Fitting a nanobody to a Tat signal sequence protein

A phenylalanine on one of the target's helices lies in the middle of this binding site, near strands that carry both charged and aromatic side chains. The target is a Spirosoma endophyticum protein annotated as a Tat (twin-arginine translocation) pathway signal sequence, and the binder is a 124-residue nanobody.

Target: MTEYNLNKLTRRKLINLAFTSAAFLAEVTQPAFKLELYYFEGHFIEVSYRKKKPVNEAVHWQICTVNHFPDSPDNTNYLTIYLTQITLPMGKMKN

Starting nanobody: QVQLVESGGGLVQAGGSLRLSCAASRRISNLQMMAWFRQAPGKEREFVAKIVIKSGATTYGDSVKGRFTISRDNAEYLVYLQMDSLKPEDTAVYYCAARVLIEEDGGFYVHDYWGQGTQVTVSS

In silico complex, binder last:
């Protein structure tokens, strides 16, 4: 049992945790949608994005959702998109 | 346009060391972190290490933990990857990446810059 309770974090804090402290595990990228999967202290954190039109010169990805779930056998169904997509991040990350 | 340029790659014997550098061509506003990834032939890109620009906090991939060290020069947009105890399986093209995080009107936006890569070859 970890002392971290991710349910207590604000959206901003969860985003910062994912980007600064969590380990990147996998991504799924499609033309207008992207997912990133992170791992922190017994939890997975998933960040979803939609593509934003260019501003000045750079394409930006807008963060849509930030979800989290414990690293538990009961939650393996949330990982299947990373195993079955053409980018298959879980299997490819083990390489 | 911002460009990231990697350098320091090359051929080294197993057990040896290399130091990679990554420099941005100009200042990057709202730079949150810089990272190293690598890709071996026929494999997917693998996370190696990242460093948070403001705090200096670091995170490593499991395969390199204890052997590689990411660091940066506070005076420049320069990031280094010190690679010690190199193994043949560390052979890959190493890419530098930079992430910009923008908060605007209650929303969060991300843009990533990538370098062209530098080859590291570790011979047995």
């Amino acid at each position: 049992m970890t002392e971290y309770n991710l349910n207590k974090l604000t959206r901003r804090k969860l985003i910062n945790l994912a980007f600064t402290s969590a380990a990147f595990l996998a991504e799924v990228t499609q033309p207008a949608f992207k997912l990133e999967l992170y791992y922190f202290e017994g939890h997975f954190i998933e960040v979803s994005y939609r593509k934003k039109k260019p501003v000045n010169e750079a394409v930006h990805w807008q963060i849509c959702t930030v979800n989290h779930f414990p690293d538990s056998p009961d939650n393996t169904n949330y990982l299947t998109i990373y195993l079955t997509q053409i980018t298959l991040p879980m299997g490819k990350m083990k390489n | 346009q911002v460009q990231l340029v990697e350098s320091g790659g090359g051929l080294v014997q197993a057990g040896g060391s290399l130091r990679l550098s990554c420099a941005a061509s100009r200042r990057i506003s709202n730079l949150q972190m810089m990272a190293w990834f690598r890709q071996a032939p026929g494999k997917e890109r693998e996370f190696v290490a990242k460093i948070v620009i403001k705090s200096g906090a670091t995170t490593y991939g499991d395969s390199v933990k204890g052997r590689f060290t990411i660091s940066r020069d506070n005076a420049e947009y320069l990031v280094y990857l010190q690679m010690d105890s190199l193994k043949p399986e560390d052979t890959a093209v190493y890419y530098c990446a930079a992430r910009v995080l923008i908060e605007e009107d209650g929303g969060f936006y991300v843009h990533d810059y990538w370098g062209q890569g530098t080859q590291v070859t570790v011979s047995s």

Numbering runs sequentially along each chain, without an antibody scheme. All structures and outcomes here come from computation, not experiment.

That phenylalanine is target Phe19, initially touched by binder Gln32, Leu101 and Val110. The nanobody's third binding loop, CDR3, pairs its backbone with target Trp61 and Ile63, while its framework meets target Phe24 and Glu27. Each mutant is made from the best design so far.

1. The short version for p.Gln32Asn: likely no change in binding. In CDR1, binder Gln32 rests against target Phe19, which the shorter asparagine only grazes. Binder Val110 also loses touch with target Ile63. Neither contact seems decisive, and the starting design stays.

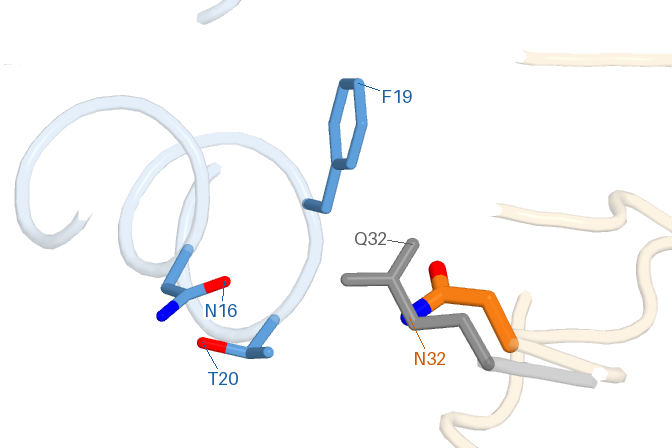
The p.Gln32Asn edit, with the old side chain in gray, the new one in orange, and target Asn16, Phe19 and Thr20 in blue. These views use one predicted model apiece and draw its polar contacts as dashes; some don't hold up in repeat predictions, and the text doesn't count them.

2. The mutant combining p.Arg99Leu and p.Tyr109Phe is predicted to be a far worse binder than the starting design. In CDR3, Arg99 had a salt bridge to target Glu36 and a hydrogen bond to target Tyr38, while binder Tyr109 lay against target Lys52 and Gln62. Leucine cannot make those polar bonds, but the mutant has no reliable modelled pose, so contacts cannot settle the cause. Both edits are dropped.

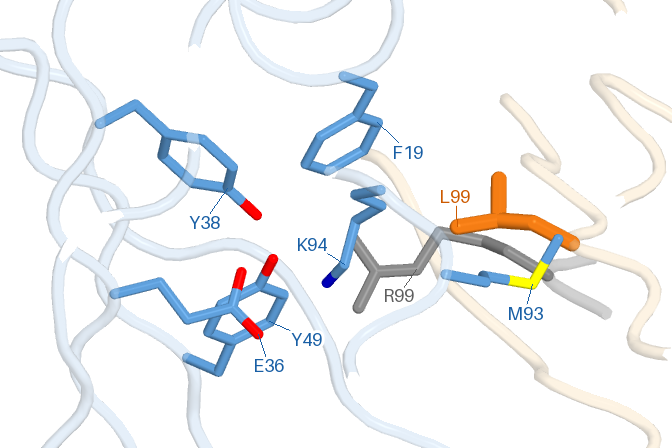
The p.Arg99Leu edit with target residues including Phe19, Glu36, Tyr38 and Tyr49.

3. With p.His111Asp, predicted binding improves. The CDR3 histidine leaned on target Ala58 and His60; aspartate keeps the first contact and hydrogen-bonds to His60. Nearby, binder Tyr109 and Val110 settle against target Trp61, Val110 leaves target Ile63, and binder Asp112 gains a salt bridge to target Lys34. A better polar partner for His60 may help seat this whole stretch. The edit is carried forward.

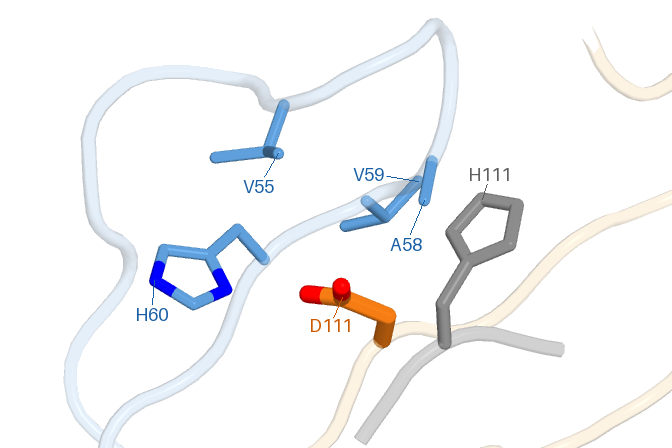
The p.His111Asp edit with target Val55, Ala58, Val59 and His60.

4. Relative to the best design so far, p.Asp112Ser is predicted to disfavor complex formation. Serine preserves this CDR3 position's backbone hydrogen bond to target Val59 but gives up the salt bridge to target Lys34, suggesting that the charge is useful. Binder Val110 also trades target Trp61 for Ile63 as a packing partner. Aspartate stays.

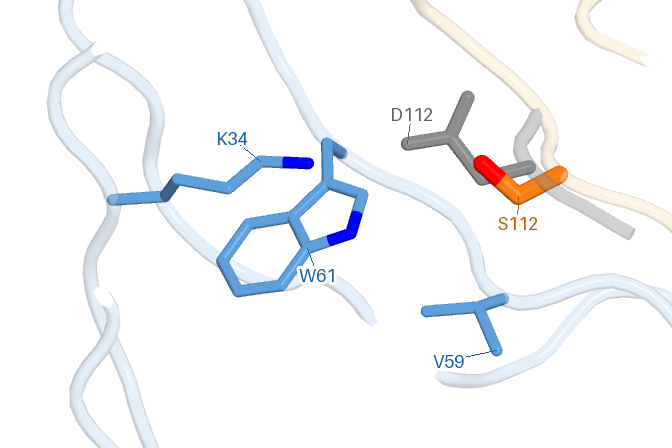
The p.Asp112Ser edit with target Lys34, Val59 and Trp61.

5. Set against the best design so far, p.Gly107Glu has about equivalent computed binding. The CDR3 glycine had no lasting target contact, whereas glutamate reaches target Gln62 with a hydrogen bond. That bond may only repay the cost of ordering a flexible side chain and displacing its water. This mutant is set aside.

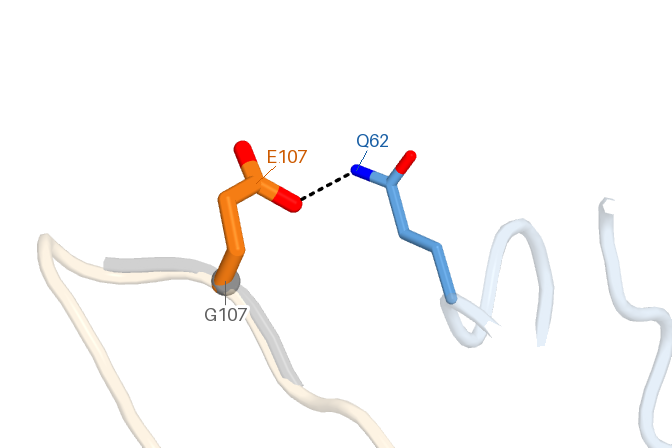
The p.Gly107Glu edit with target Gln62.

6. The prediction for p.Leu101Phe: improved binding to the target. Both side chains at this CDR3 position sit against target Ile15 and Phe19, but the broader aromatic ring plausibly covers that hydrophobic helix face more fully. Binder Gln32 and Phe37 also regain contact with target Phe19 and Phe24, respectively, although binder Arg45 comes near the similarly charged target Lys34. The edit is kept.

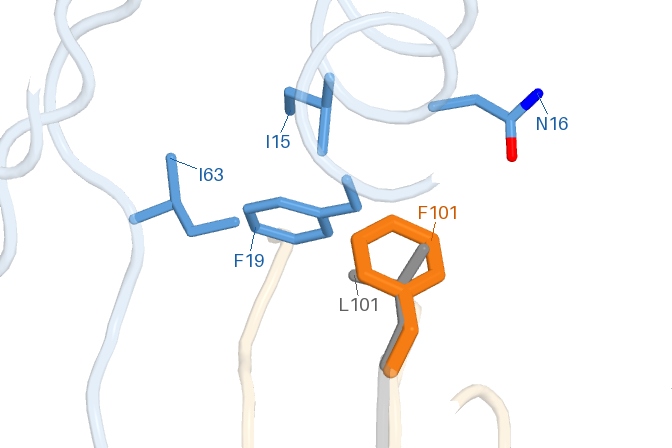
The p.Leu101Phe edit with target Ile15, Asn16, Phe19 and Ile63.

7. In brief, p.Tyr113Pro is expected to bind far worse. Tyrosine at the end of CDR3 lay across target Glu57 and Ala58, and proline holds neither. The nanobody shifts, and despite some new contacts, its framework loses the Phe37 contact with target Phe24 and the Arg45 salt bridge to target Glu27. Both the missing aromatic ring and proline's constrained backbone could contribute. Tyrosine stays.

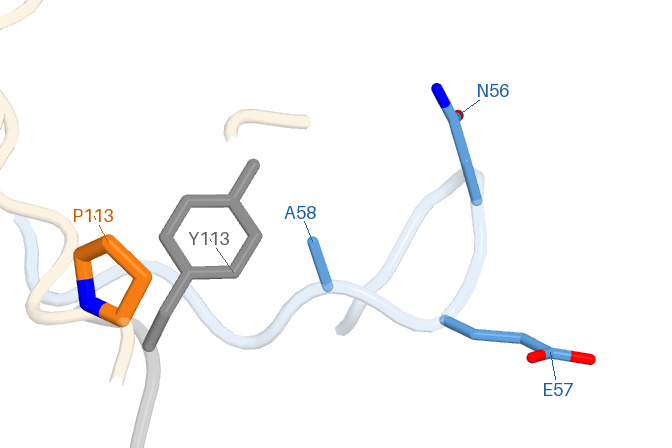
The p.Tyr113Pro edit with target Asn56, Glu57 and Ala58.

8. The mutant carrying p.Met33Tyr and p.Gly107Glu is modelled as a better binder than the best design so far. In CDR1, methionine only brushed target Phe19, while tyrosine packs against it. Binder Glu107 again bonds to target Gln62, and framework Glu44 gains a hydrogen bond to target Gln85. Since p.Gly107Glu alone changed little, the new ring is the likelier contributor, though that test preceded p.Leu101Phe. Both edits go forward.

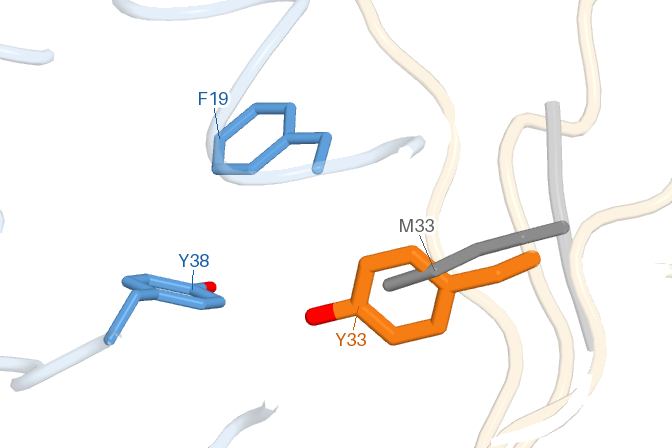
The p.Met33Tyr edit with target Phe19 and Tyr38.

9. With p.Phe108His, predicted binding holds steady. Histidine keeps this CDR3 position's packing with target Arg11, Ile15 and Ile63, along with the backbone bond to Ile63. It loses contact with target Arg12 but adds a hydrogen bond to Arg11, apparently an even trade between two flat rings. Phenylalanine is retained.

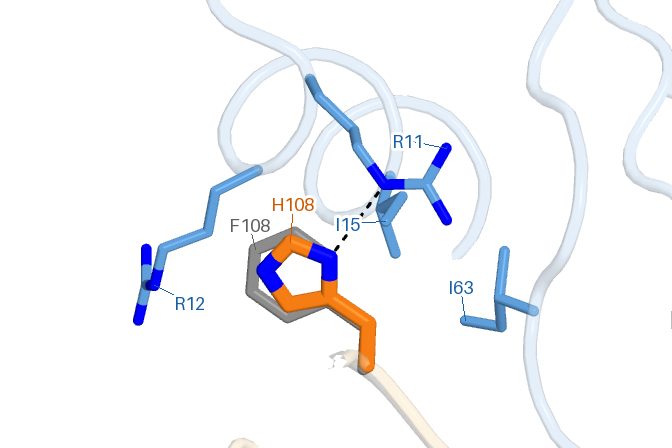
The p.Phe108His edit with target Arg11, Arg12, Ile15 and Ile63.

10. Compared with the best design so far, p.Lys50Asp strongly disfavors the complex in the model. This CDR2 lysine donated hydrogen bonds to the backbone of target Phe19 and Ala22, where the helix ends. Exposed carbonyl oxygens suit a positive amine, which probably explains why the short, negative aspartate finds no partner. Binder Tyr33 and Arg99 also lose their hold on target Phe19. The edit is dropped.

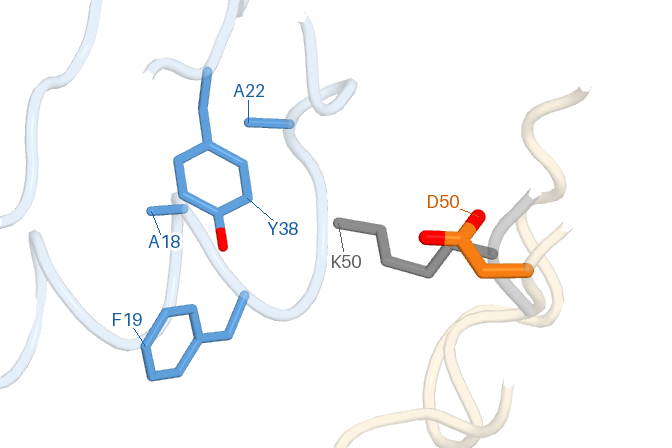
The p.Lys50Asp edit with target Ala18, Phe19, Ala22 and Tyr38.

11. When p.Arg99Asn is weighed against the best design so far, its computed binding is worse. Although near the positive target Lys34, the binder's arginine touched target Phe19, formed a salt bridge with Glu36 and hydrogen-bonded to Tyr49. Asparagine does none of this, presumably for lack of reach and charge, and binder Tyr33 also slips off Phe19. Arginine stays.

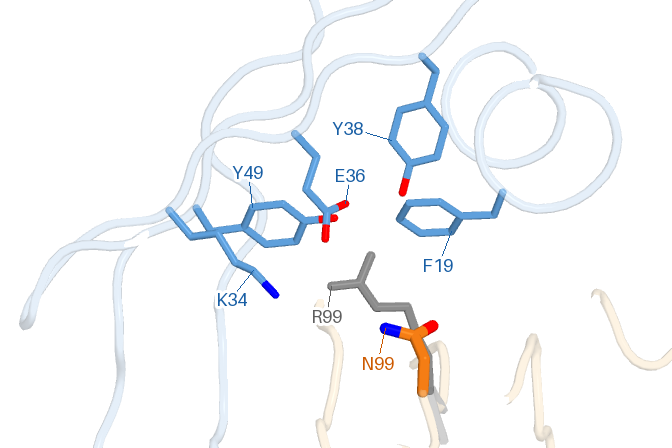
The p.Arg99Asn edit with target Phe19, Lys34, Glu36, Tyr38 and Tyr49.

12. The model's verdict on p.Arg99His with p.Tyr113His: greatly impaired binding. Binder His99 still touches target Phe19 but lacks arginine's links to Glu36 and Tyr49. Binder His113 keeps target Ala58 and loses Glu57. Each histidine does only part of its predecessor's job, and their shares of the loss cannot be separated. Neither is kept.

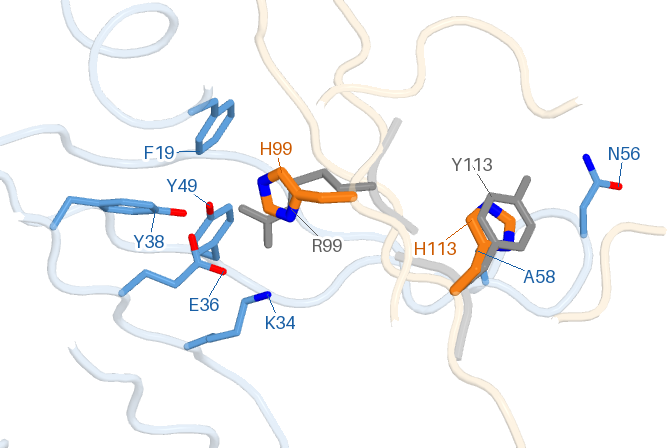
The p.Arg99His and p.Tyr113His edits with target residues including Phe19, Glu36, Tyr49 and Ala58.

13. With p.Asp112Glu, predicted binding deteriorates. Glutamate retains the salt bridge to target Lys34 and the backbone bond to Val59, and even adds packing and a hydrogen bond with target Trp61. However, the pose shifts, separating binder Tyr33, Phe37 and Glu44 from target Phe19, Phe24 and Gln85, respectively. The extra length seems to be accommodated at the expense of the wider interface, so aspartate remains.

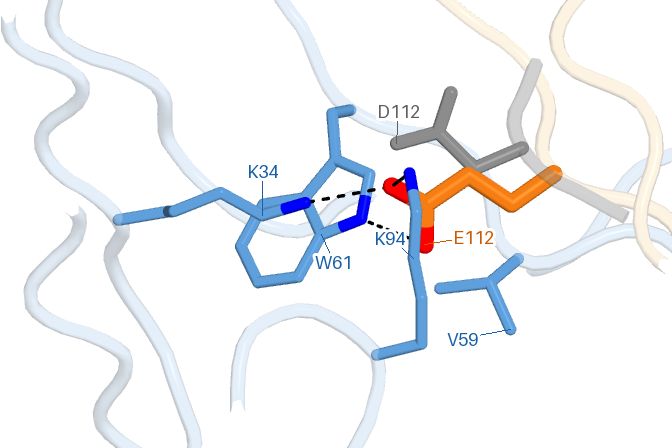
The p.Asp112Glu edit with target Lys34, Val59, Trp61 and Lys94.

14. Relative to the best design so far, p.Asp111Pro with p.Tyr113Trp is predicted to make the complex far less favorable. Proline touches target His60 but loses aspartate's hydrogen bond to it and its contact with Ala58. Tryptophan only skims target Ala58, where tyrosine covered Glu57 as well, and the pose moves. Added stiffness, added bulk or both may unsettle this end of CDR3. Both edits are discarded.

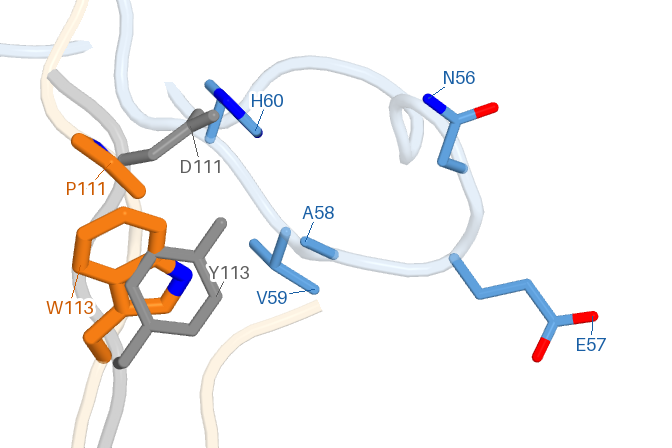
The p.Asp111Pro and p.Tyr113Trp edits with target Asn56 through His60.

15. Judged against the best design so far, p.Val52His with p.Arg99Leu has worse computed binding. In CDR2, histidine meets target Thr20 as valine did. Binder Leu99 preserves contact with target Phe19 but cannot bond to Glu36 or Tyr49. That loss fits the other replacements of Arg99, although a cost from the histidine cannot be excluded. Neither edit goes forward.

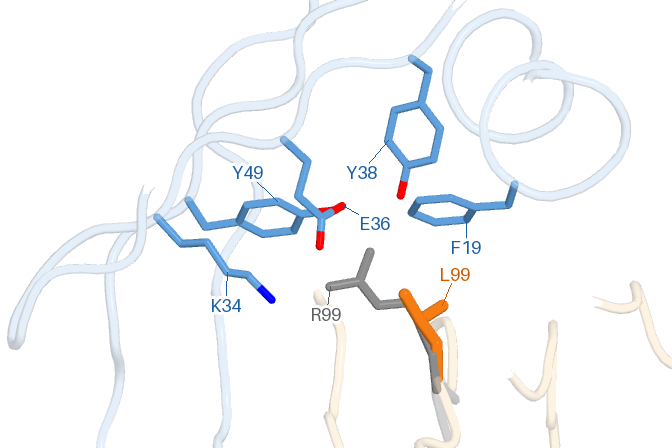
The p.Arg99Leu edit with target Phe19, Lys34, Glu36, Tyr38 and Tyr49.

16. The prediction for p.Tyr109Phe: essentially unaltered binding. Either ring lies against target His60, Trp61 and Gln62, so the hydroxyl appears dispensable. This points toward p.Arg99Leu as the trouble in mutant 2, although the surrounding design has since changed. Tyrosine stays.

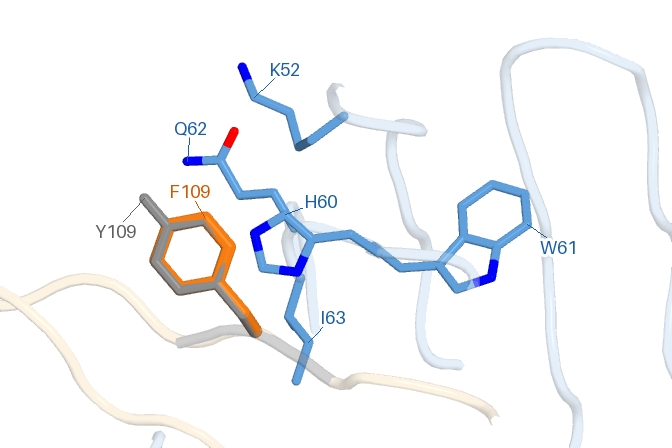
The p.Tyr109Phe edit with target residues including His60, Trp61 and Gln62.

17. The short version for p.Ile102Leu with p.Asp112Asn: far worse predicted binding. In CDR3, Ile102 had only a glancing contact with target His60, and leucine has no stable one. Binder Asn112 keeps the backbone bond to target Val59 but loses the Lys34 salt bridge, while binder Lys50 loses its bond to target Ala22. The missing charge echoes p.Asp112Ser, but either edit could contribute to the larger drop. Both are rejected.

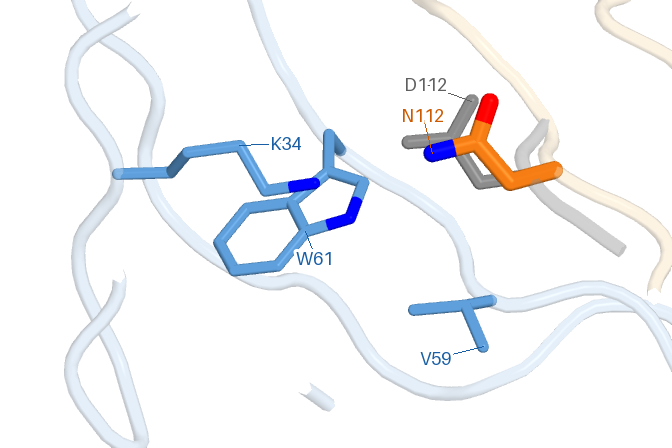
The p.Asp112Asn edit with target Lys34, Val59 and Trp61.

18. The p.Tyr113Met mutant is expected to be a far worse binder than the best design so far. Methionine fails to maintain tyrosine's contacts with target Glu57 and Ala58, and binder Glu44 and Thr59 lose target Gln85 and Ala23, respectively. Because methionine imposes none of proline's backbone constraints, the tyrosine side chain itself seems to matter. The edit is dropped.

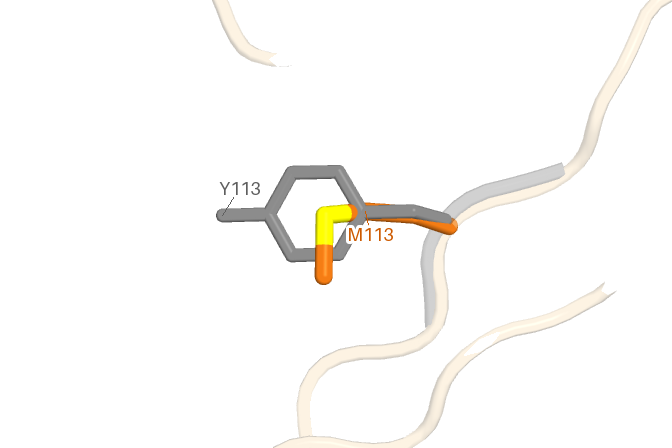
The p.Tyr113Met edit, with the old binder laid onto the new pose and no target residue near enough to draw.

The best design overall is mutant 8, which carries p.Met33Tyr, p.Leu101Phe, p.Gly107Glu and p.His111Asp. It is predicted to bind far better than the starting nanobody, and its interface is modelled with confidence.

Final nanobody: QVQLVESGGGLVQAGGSLRLSCAASRRISNLQYMAWFRQAPGKEREFVAKIVIKSGATTYGDSVKGRFTISRDNAEYLVYLQMDSLKPEDTAVYYCAARVFIEEDGEFYVDDYWGQGTQVTVSS

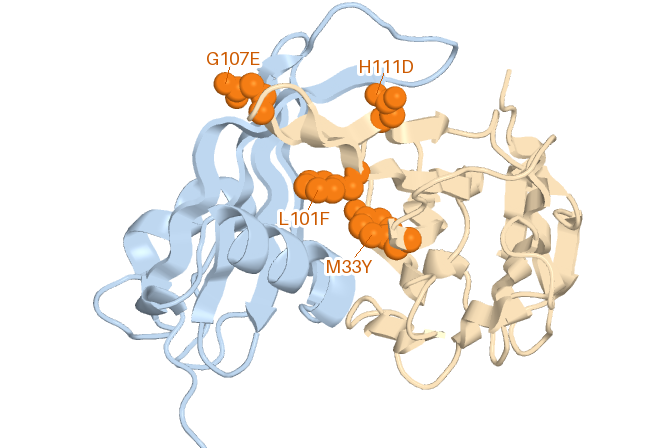
The whole final complex, with the target in pale blue, the binder in pale orange and side chains that differ from the start as orange spheres.

The predictions favor aromatic cover for target Phe19, supplied by binder Phe101 and probably helped by Tyr33. They also favor two long, positive binder side chains: Lys50 for the backbone at the end of the target helix, and Arg99 for target Glu36 and Tyr49. Framework contacts with target Phe24 and Glu27 complete this side of the interface, though no edit tests them directly.

Along the target stretch from Glu57 to Ile63, the favored CDR3 pairs backbone to backbone and presents Asp111 to target His60, Asp112 to the nearby target Lys34, and Tyr113 to target Glu57 and Ala58. Binder position 112 appears to need both negative charge and short length. Positions 108 and 109 each tolerate a similar ring, and 32 and 107 show some latitude.

The predictions argue against reversing the charge at binder position 50, putting shorter neutral residues at 99, neutralizing or lengthening 112, and replacing Tyr113. An extra hydrogen bond is not enough by itself: the favored designs hold the target's helix and its strand at the same time.